Biochemist: The target is a DUF5666 domain-containing protein from Burkholderiales, possibly just one domain of it: MKRLLTTTLAAAALCGGLAWAHGDEKARHGGLVQMAGEVKFELVTKGDTVELYLDDHGQTMPTSKLSGKLTVLSGSSKSEAKLEPATGDKLVAKGVKLSKGDKVIALVTTEDKKTSSARFVIK

The starting design, our first reference, is a 93-residue minibinder: PSHAELFEEFYQDNEDKLSEEEKKAVKLIIRIIKANGGPGLGALIAIAKSVDEQTLNQLVIIALKNYSKYAKVVDFILDVKDVAEELRRLKNQ

The predicted pose of the binder on its target:
């Protein structure tokens, strides 16, 4: 028996977001998980510090050559924070205050100038 | 304004910042939204099949520079990207 589920996912997208449309990836660091193309982003908040981990096909991506930006959307307000490499395995933004319901767009540019981006909704 | 009108305004406002590939993508997005009678599921699927992810990422980057004006453009492009990922997952079943 085959099942056609494409309309169900698209309806969820039309109804205001896809915070978990693909439950096939789980958090490794206790954060929010979203796919950015083939790269899994995991966003972890620790006070006013935000950490971003990246997995490519199940392997932690080295971050020393990556650059990135968080864009925080709070109602109609926008703020931005630079993501800096840390410890070789994550990107870190400091001085970031997140409130419940904020949207966070994480943007990462790789060495080959390709970009990955994902949208998170803060719980 | 309608999503098609917002994408038209986005194109006009940012024409000098868009590559030729990005210009073609925005024009195609507008055409598909109009052909589907709005920014619904049919439009999302058609765009997801027609515009590559790197182009969509670049359009998001440009639109985020003026989020107060382009919030719906950003959200729509991100919805297209989510549909594209789900279409890819279903194709691989």
């Amino acid at each position: 028996m085959k099942r056609l589920l494409t309309t169900t996912l698209a309806a969820a997208a039309l109804c205001g977001g896809l915070a978990w449309a693909h439950g096939d990836e789980k958090a490794r660091h206790g954060g929010l998980v979203q796919m950015a193309g083939e790269v899994k982003f995991e966003l972890v908040t620790k006070g006013d510090t935000v950490e971003l981990y990246l997995d490519d096909h199940g392997q932690t991506m080295p971050t020393s050559k990556l650059s990135g930006k968080l864009t925080v959307l709070s109602g109609s307000s926008k703020s931005e924070a630079k993501l800096e490499p840390a410890t070789g395995d994550k990107l870190v933004a400091k001085g970031v205050k997140l409130s419940k319901g904020d949207k966070v767009i994480a943007l990462v540019t790789t060495e080959d100038k390709k970009t990955s981006s994902a949208r998170f909704v803060i719980k | 304004p309608s999503h098609a009108e917002l994408f038209e305004e986005f194109y006009q406002d940012n024409e000098d910042k868009l590559s030729e590939e990005e210009k073609k993508a925005v024009k195609l997005i507008i055409r598909i939204i109009k052909a589907n009678g709005g920014p619904g599921l049919g439009a999302l699927i058609a765009i997801a099949k027609s515009v590559d992810e790197q182009t969509l990422n670049q359009l998001v980057i440009i639109a985020l520079k003026n989020y107060s004006k382009y919030a719906k453009v950003v959200d729509f492009i991100l919805d297209v990207k989510d549909v594209a990922e789900e279409l890819r997952r279903l194709k691989n079943q």

Where do they meet?

Structural biologist: Binder helices 4 and 5 lie against the target's strands. There the target offers a hydrophobic patch of Leu73, Ile105 and Leu107, hydrogen-bonding groups at Thr115 and Ser117, and positive charges at Lys103 and Arg119. All structures and binding changes here are computed predictions, not laboratory measurements.

Biochemist: What happens with leucine in place of the binder's Tyr67?

Structural biologist: The modelled interaction gets weaker. On helix 5, tyrosine rests against target Leu73. Leucine touches both Leu73 and Lys78 of the target, but the binder shifts. Its Ile61 gains contact with target Thr115, while hydrogen bonds from its Asn57 to Thr115 and its Leu64 backbone to Lys78 are lost.

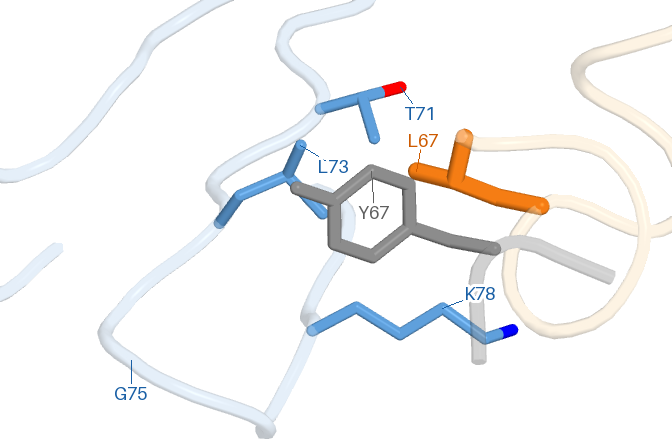
Leucine (orange) in place of Tyr67 (gray), with target Thr71, Leu73, Gly75 and Lys78 in blue. Each close-up shows one of several predicted models, with close polar atoms joined by dashes; the text goes by what most predictions agree on, which may be fewer bonds.

Biochemist: And histidine in place of Gln54, on binder helix 4?

Structural biologist: That design is expected to be a much weaker binder. Glutamine lies against target Lys114 and hydrogen bonds to the backbone of target Thr115. Histidine loses that bond and only grazes the target's Lys113 and Lys114.

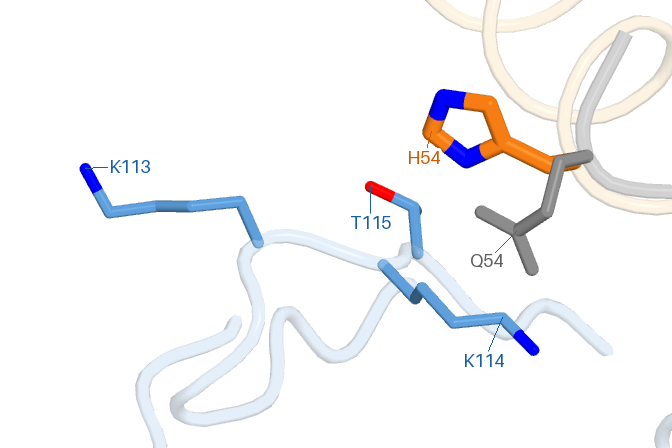
Histidine in place of Gln54, with target Lys113, Lys114 and Thr115.

Biochemist: What about phenylalanine in place of Gln54?

Structural biologist: A weaker binder is expected. Phenylalanine's side chain cannot hydrogen bond and finds no lasting partner. The binder moves, and its Asn57 loses packing and a hydrogen bond with target Thr115.

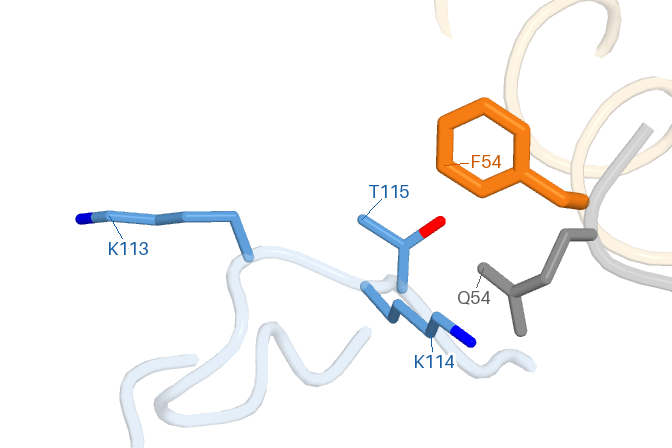
Phenylalanine in place of Gln54, with target Lys113, Lys114 and Thr115.

Biochemist: How does leucine in place of Val60 fare, on the same helix?

Structural biologist: The modelled interaction gets much stronger, and this becomes the reference. Valine makes no consistent contact, whereas the longer leucine brushes target Ile105 and Ser117. The binder resettles, its Lys81 gaining a hydrogen bond to the Ser117 backbone while its Asp75 loses a salt bridge to target Arg119. Leucine's own contact is so light that the benefit may come from the repositioning.

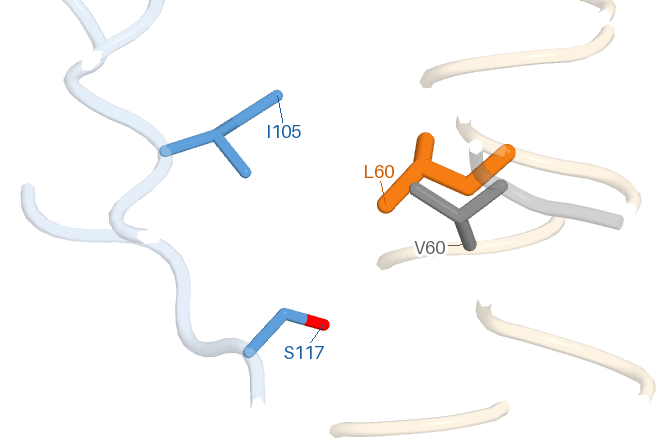
Leucine in place of Val60, with target Ile105 and Ser117.

Biochemist: What does glutamate in place of Asp82 do, on binder helix 5?

Structural biologist: It is expected to give a stronger binder, and joins Leu60 in the reference. Either acid forms a salt bridge with target Arg119. With glutamate, however, binder Asp75 regains its bridge to that arginine, and binder Glu85 hydrogen bonds to the backbone of target Gly37. The extra methylene may let the charges pair while leaving the helix better placed.

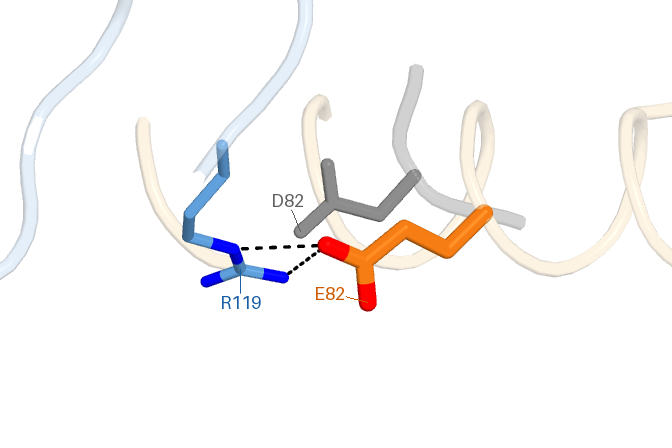
Glutamate in place of Asp82, with target Arg119.

Biochemist: Suppose the binder has threonine in place of Gln54.

Structural biologist: Then the modelled interaction gets much weaker. In the current reference, glutamine touches target Lys114 and bonds to both the backbone and side chain of target Thr115. Threonine keeps none of this. Although polar, it is probably too short to reach.

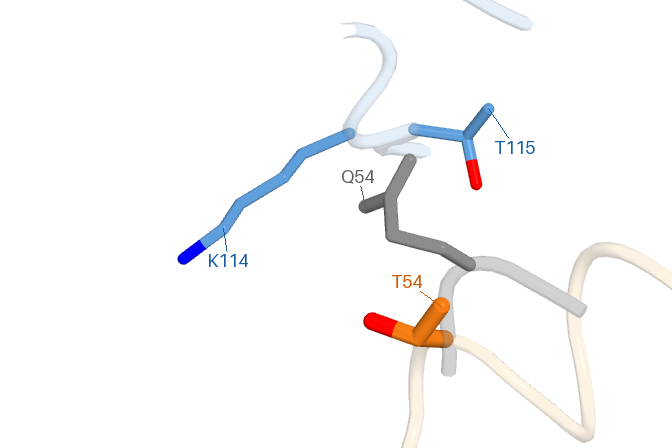
Threonine in place of Gln54, with target Lys114 and Thr115.

Biochemist: And tryptophan in place of Asp79, on binder helix 5?

Structural biologist: A much weaker binder is expected. The substitution trades a salt bridge with target Arg119 for contact with target Leu14. Binder Asp75 also loses Arg119, and binder Lys81 loses its packing and backbone bond with target Ser117. New contact between binder Arg88 and target Gly37 apparently cannot compensate.

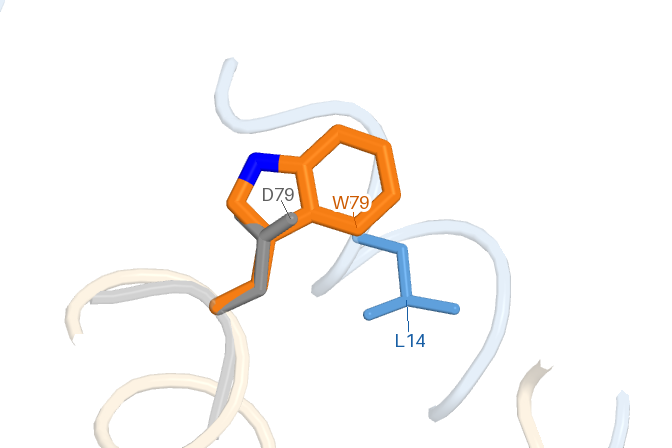
Tryptophan in place of Asp79, with target Leu14 and the previous binder overlaid on the new pose.

Biochemist: What comes of aspartate in place of Leu64, on binder helix 4?

Structural biologist: The modelled interaction becomes far weaker. Leucine sits against target Ile105, and its backbone hydrogen bonds to target Lys78. With aspartate, the binder cannot be placed reliably, so its contacts are unknown. Burying a charge against a hydrophobic patch is a plausible cause.

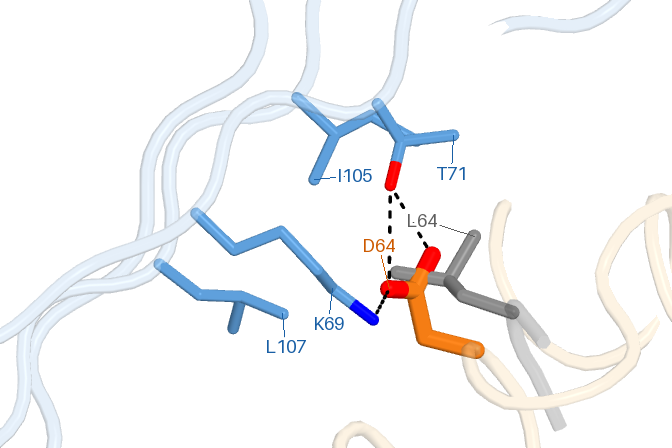
Aspartate in place of Leu64, with target Lys69, Thr71, Ile105 and Leu107.

Biochemist: How about tryptophan in place of the binder's Glu82?

Structural biologist: This design is expected to be a far weaker binder. The salt bridge to target Arg119 disappears, and the ring rests on target Ala11 instead. That nonpolar contact seems a poor exchange for a charge pair.

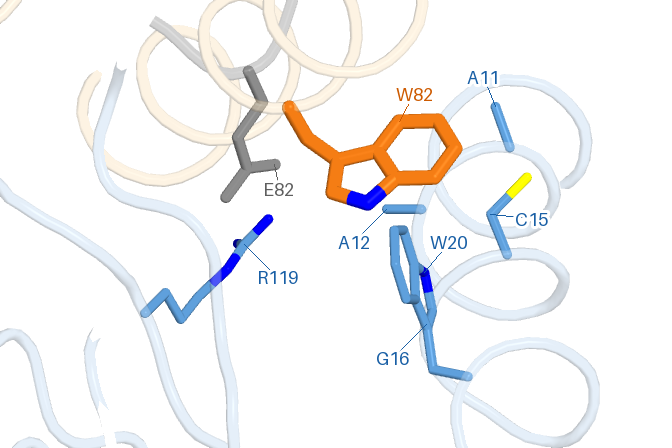
Tryptophan in place of Glu82, with target residues including Ala11, Trp20 and Arg119.

Biochemist: And glutamine in place of Arg88, further along binder helix 5?

Structural biologist: The modelled interaction is essentially unchanged, so the reference keeps arginine. It only skims target Gly37, and glutamine has no regular partner, which suggests there is little to lose.

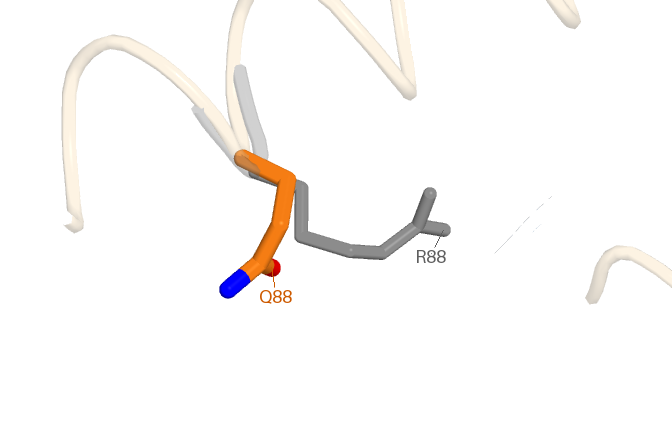
Glutamine in place of Arg88, with the previous binder overlaid on the new pose and no target residue near enough to draw.

Biochemist: What follows from arginine in place of the binder's Tyr67?

Structural biologist: It makes the modelled interaction much weaker. Tyrosine now contacts target Leu73, Ser76 and Lys78. Arginine reaches target Thr71, Leu73 and Lys78 and forms a salt bridge with target Glu80. The binder shifts and picks up contacts with target Leu14 and Glu25, but its Leu64 and Lys81 lose their backbone hydrogen bonds with target Lys78 and Ser117. Both replacements for Tyr67 move the binder and break the Leu64 bond, so the ring may help set its position.

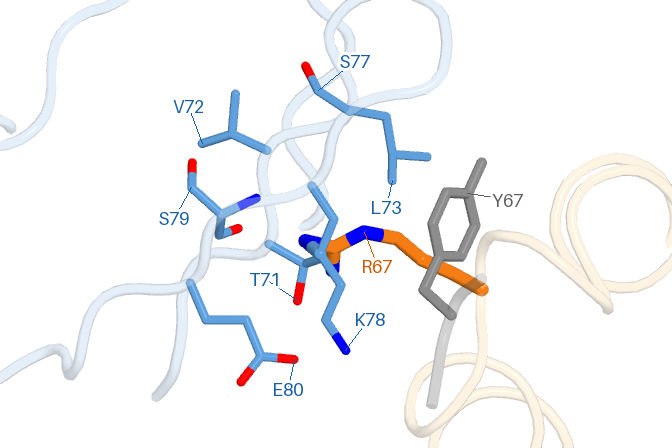
Arginine in place of Tyr67, with target residues including Thr71, Leu73, Lys78 and Glu80.

Biochemist: What about tyrosine in place of Leu78, on binder helix 5?

Structural biologist: That is expected to be a much weaker binder. Tyrosine keeps leucine's contacts with target Ile105 and Arg119, adds target Ala118 and hydrogen bonds to target Ser117. But binder Asn57 and Lys81 each lose a bond to that serine, and Asn57 loses its packing against target Thr115. The larger ring may displace better-placed partners.

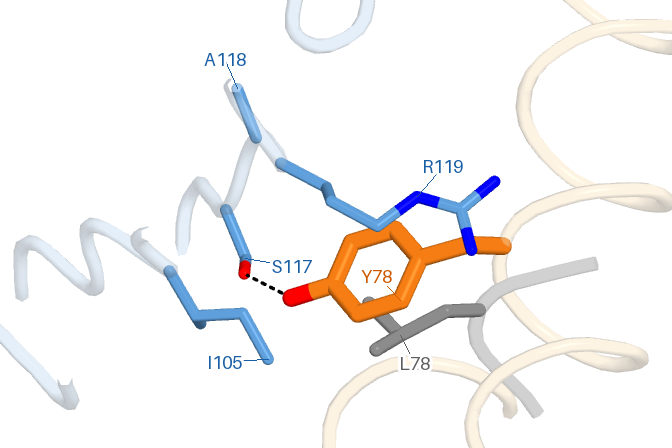
Tyrosine in place of Leu78, with target Ile105, Ser117, Ala118 and Arg119.

Biochemist: And glutamine in place of the binder's Glu82?

Structural biologist: The modelled interaction gets weaker. Glutamine is similar in size but neutral, and makes only glancing contact with target Ala13, Leu14, Gly16 and Arg119. The salt bridge to Arg119 goes, as does the one from binder Asp75. This points to the charge itself mattering here.

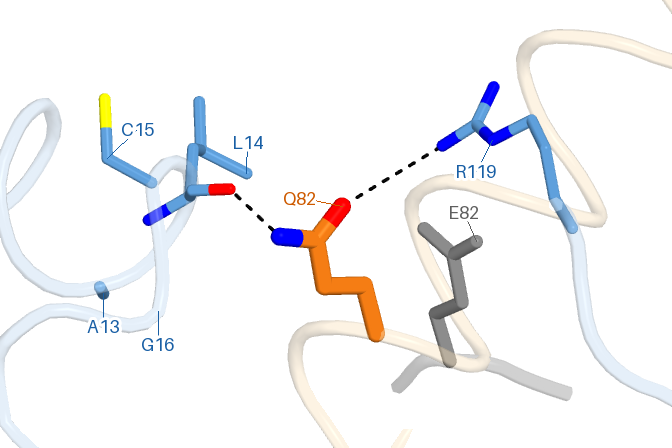
Glutamine in place of Glu82, with target residues including Ala13, Leu14 and Arg119.

Biochemist: How does the binder fare with tyrosine in place of Gln54?

Structural biologist: It is expected to be a much weaker binder. Tyrosine retains none of glutamine's contacts with target Lys114 and Thr115, and binder Asn57 and Lys81 lose packing against target Thr115 and Ser117, respectively. Apparently neither a ring nor a short polar group can mimic glutamine's flexible reach and terminal amide.

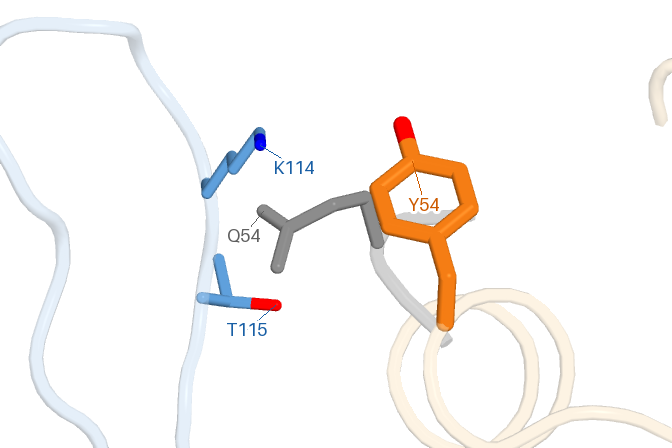
Tyrosine in place of Gln54, with target Lys114 and Thr115.

Biochemist: What does methionine in place of Lys81 do, on binder helix 5?

Structural biologist: The modelled interaction gets far weaker. Lysine lies against target Ser117 and bonds to its backbone and side chain, while methionine hardly meets it. The binder shifts, and its Asp75 loses target Arg119. Since methionine is also long and flexible, the missing amino group is the likely reason.

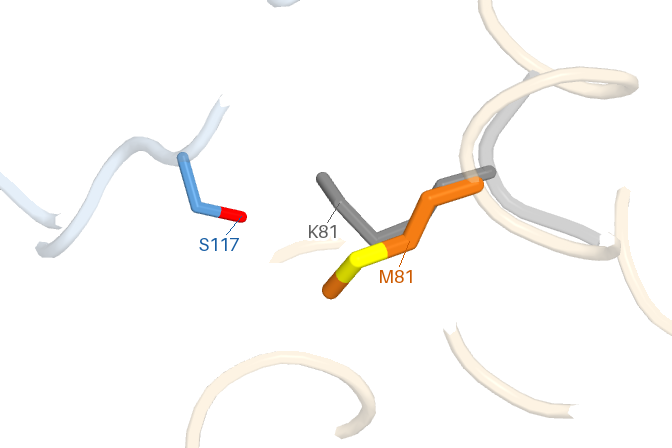
Methionine in place of Lys81, with target Ser117.

Biochemist: And asparagine in place of Glu85, a turn along that helix?

Structural biologist: This design is expected to be a stronger binder and becomes the reference. Glutamate touches target Met35 and Gly37, bonding to the Gly37 backbone. Asparagine stays against Met35 and bonds to that residue's backbone instead, while binder Glu53 and Arg88 settle against Gly37. A shorter amide, able to donate as well as accept hydrogen bonds, may suit this stretch better.

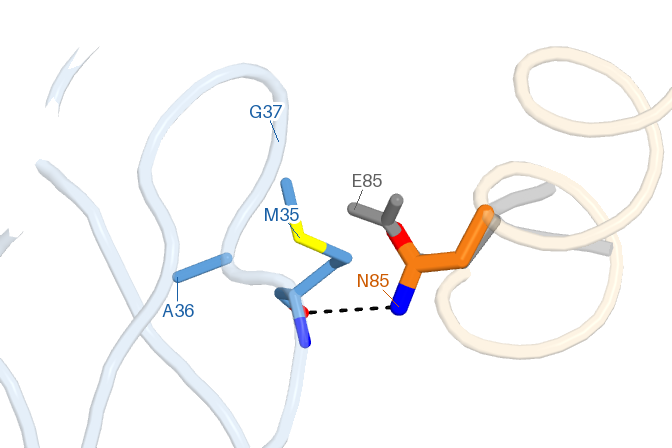
Asparagine in place of Glu85, with target Met35, Ala36 and Gly37.

Biochemist: What about histidine in place of Gln58, on binder helix 4?

Structural biologist: The modelled interaction stays about the same, and the reference stands. Glutamine makes only faint contact with target Thr115, and histidine makes none that persists. Although the binder shifts, this position seems peripheral.

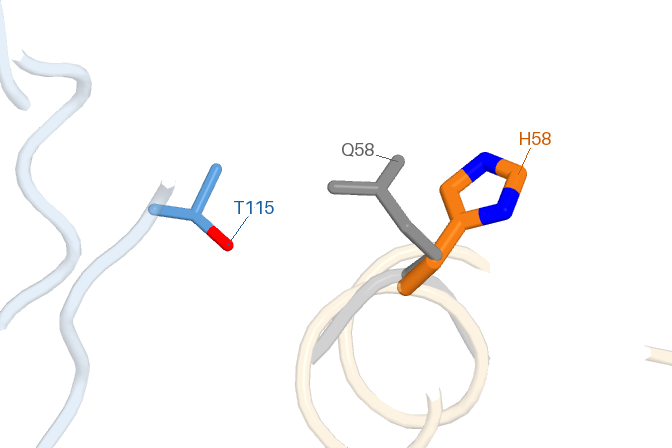
Histidine in place of Gln58, with target Thr115.

Biochemist: And asparagine in place of Glu53, on the same helix?

Structural biologist: A weaker binder is expected. Glutamate rests against target Gly37 and hydrogen bonds to its backbone. Asparagine merely brushes target Gly37 and Thr115, perhaps lacking the reach to keep that bond.

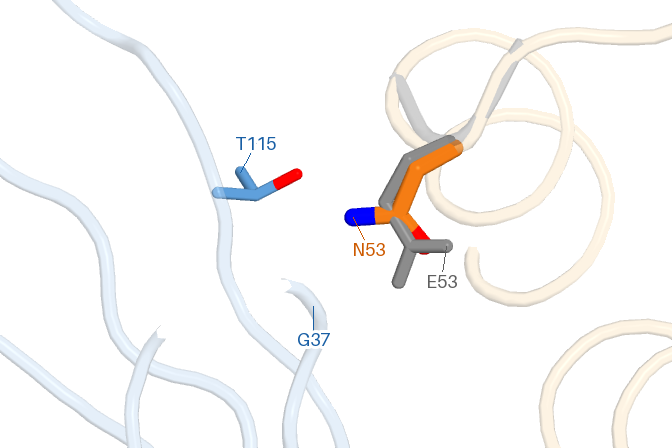
Asparagine in place of Glu53, with target Gly37 and Thr115 and the previous binder overlaid on the new pose.

Biochemist: Which design ranks highest overall?

Structural biologist: The one with leucine in place of Val60, glutamate in place of Asp82 and asparagine in place of Glu85. It is expected to be a much stronger binder than the start, and its interface is predicted with confidence. Its sequence is: PSHAELFEEFYQDNEDKLSEEEKKAVKLIIRIIKANGGPGLGALIAIAKSVDEQTLNQLLIIALKNYSKYAKVVDFILDVKEVANELRRLKNQ

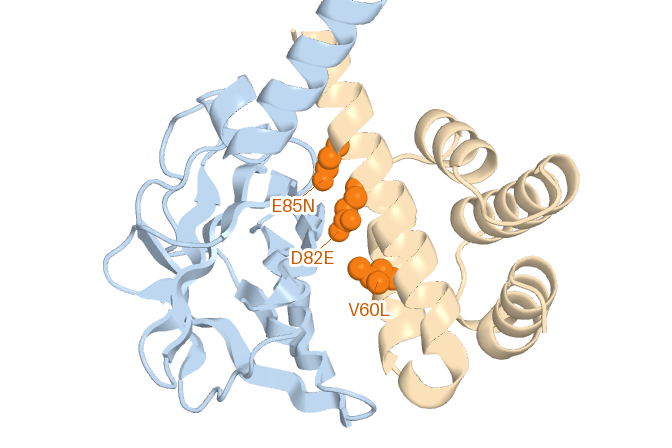
The whole final complex, with the target pale blue, the binder pale orange, and the substituted Leu60, Glu82 and Asn85 as orange spheres.

Biochemist: So what does this target want from a binder?

Structural biologist: The predictions favor polar side chains of suitable length along the target's backbone: binder Gln54 and Asn57 at target Thr115, binder Lys81 at target Ser117, and binder Asn85 and Glu53 at target Met35 and Gly37, respectively. They also favor acids around target Arg119, supplied by binder Asp75, Asp79 and Glu82, with glutamate preferred to aspartate at 82. The target's hydrophobic patch is covered by the binder's aliphatic Leu60, Ile61, Leu64 and Leu78, together with its aromatic Tyr67.

On the binder, the predictions argue against rings or a short side chain at 54, a negative charge at 64, leucine or arginine at 67, and a bulky tyrosine at 78. They also disfavor giving up the acids at 53, 79 and 82 or the amino group at 81. Added contacts are no guarantee of a stronger modelled interaction, especially when they cost the existing hydrogen bonds to target Thr115 and Ser117.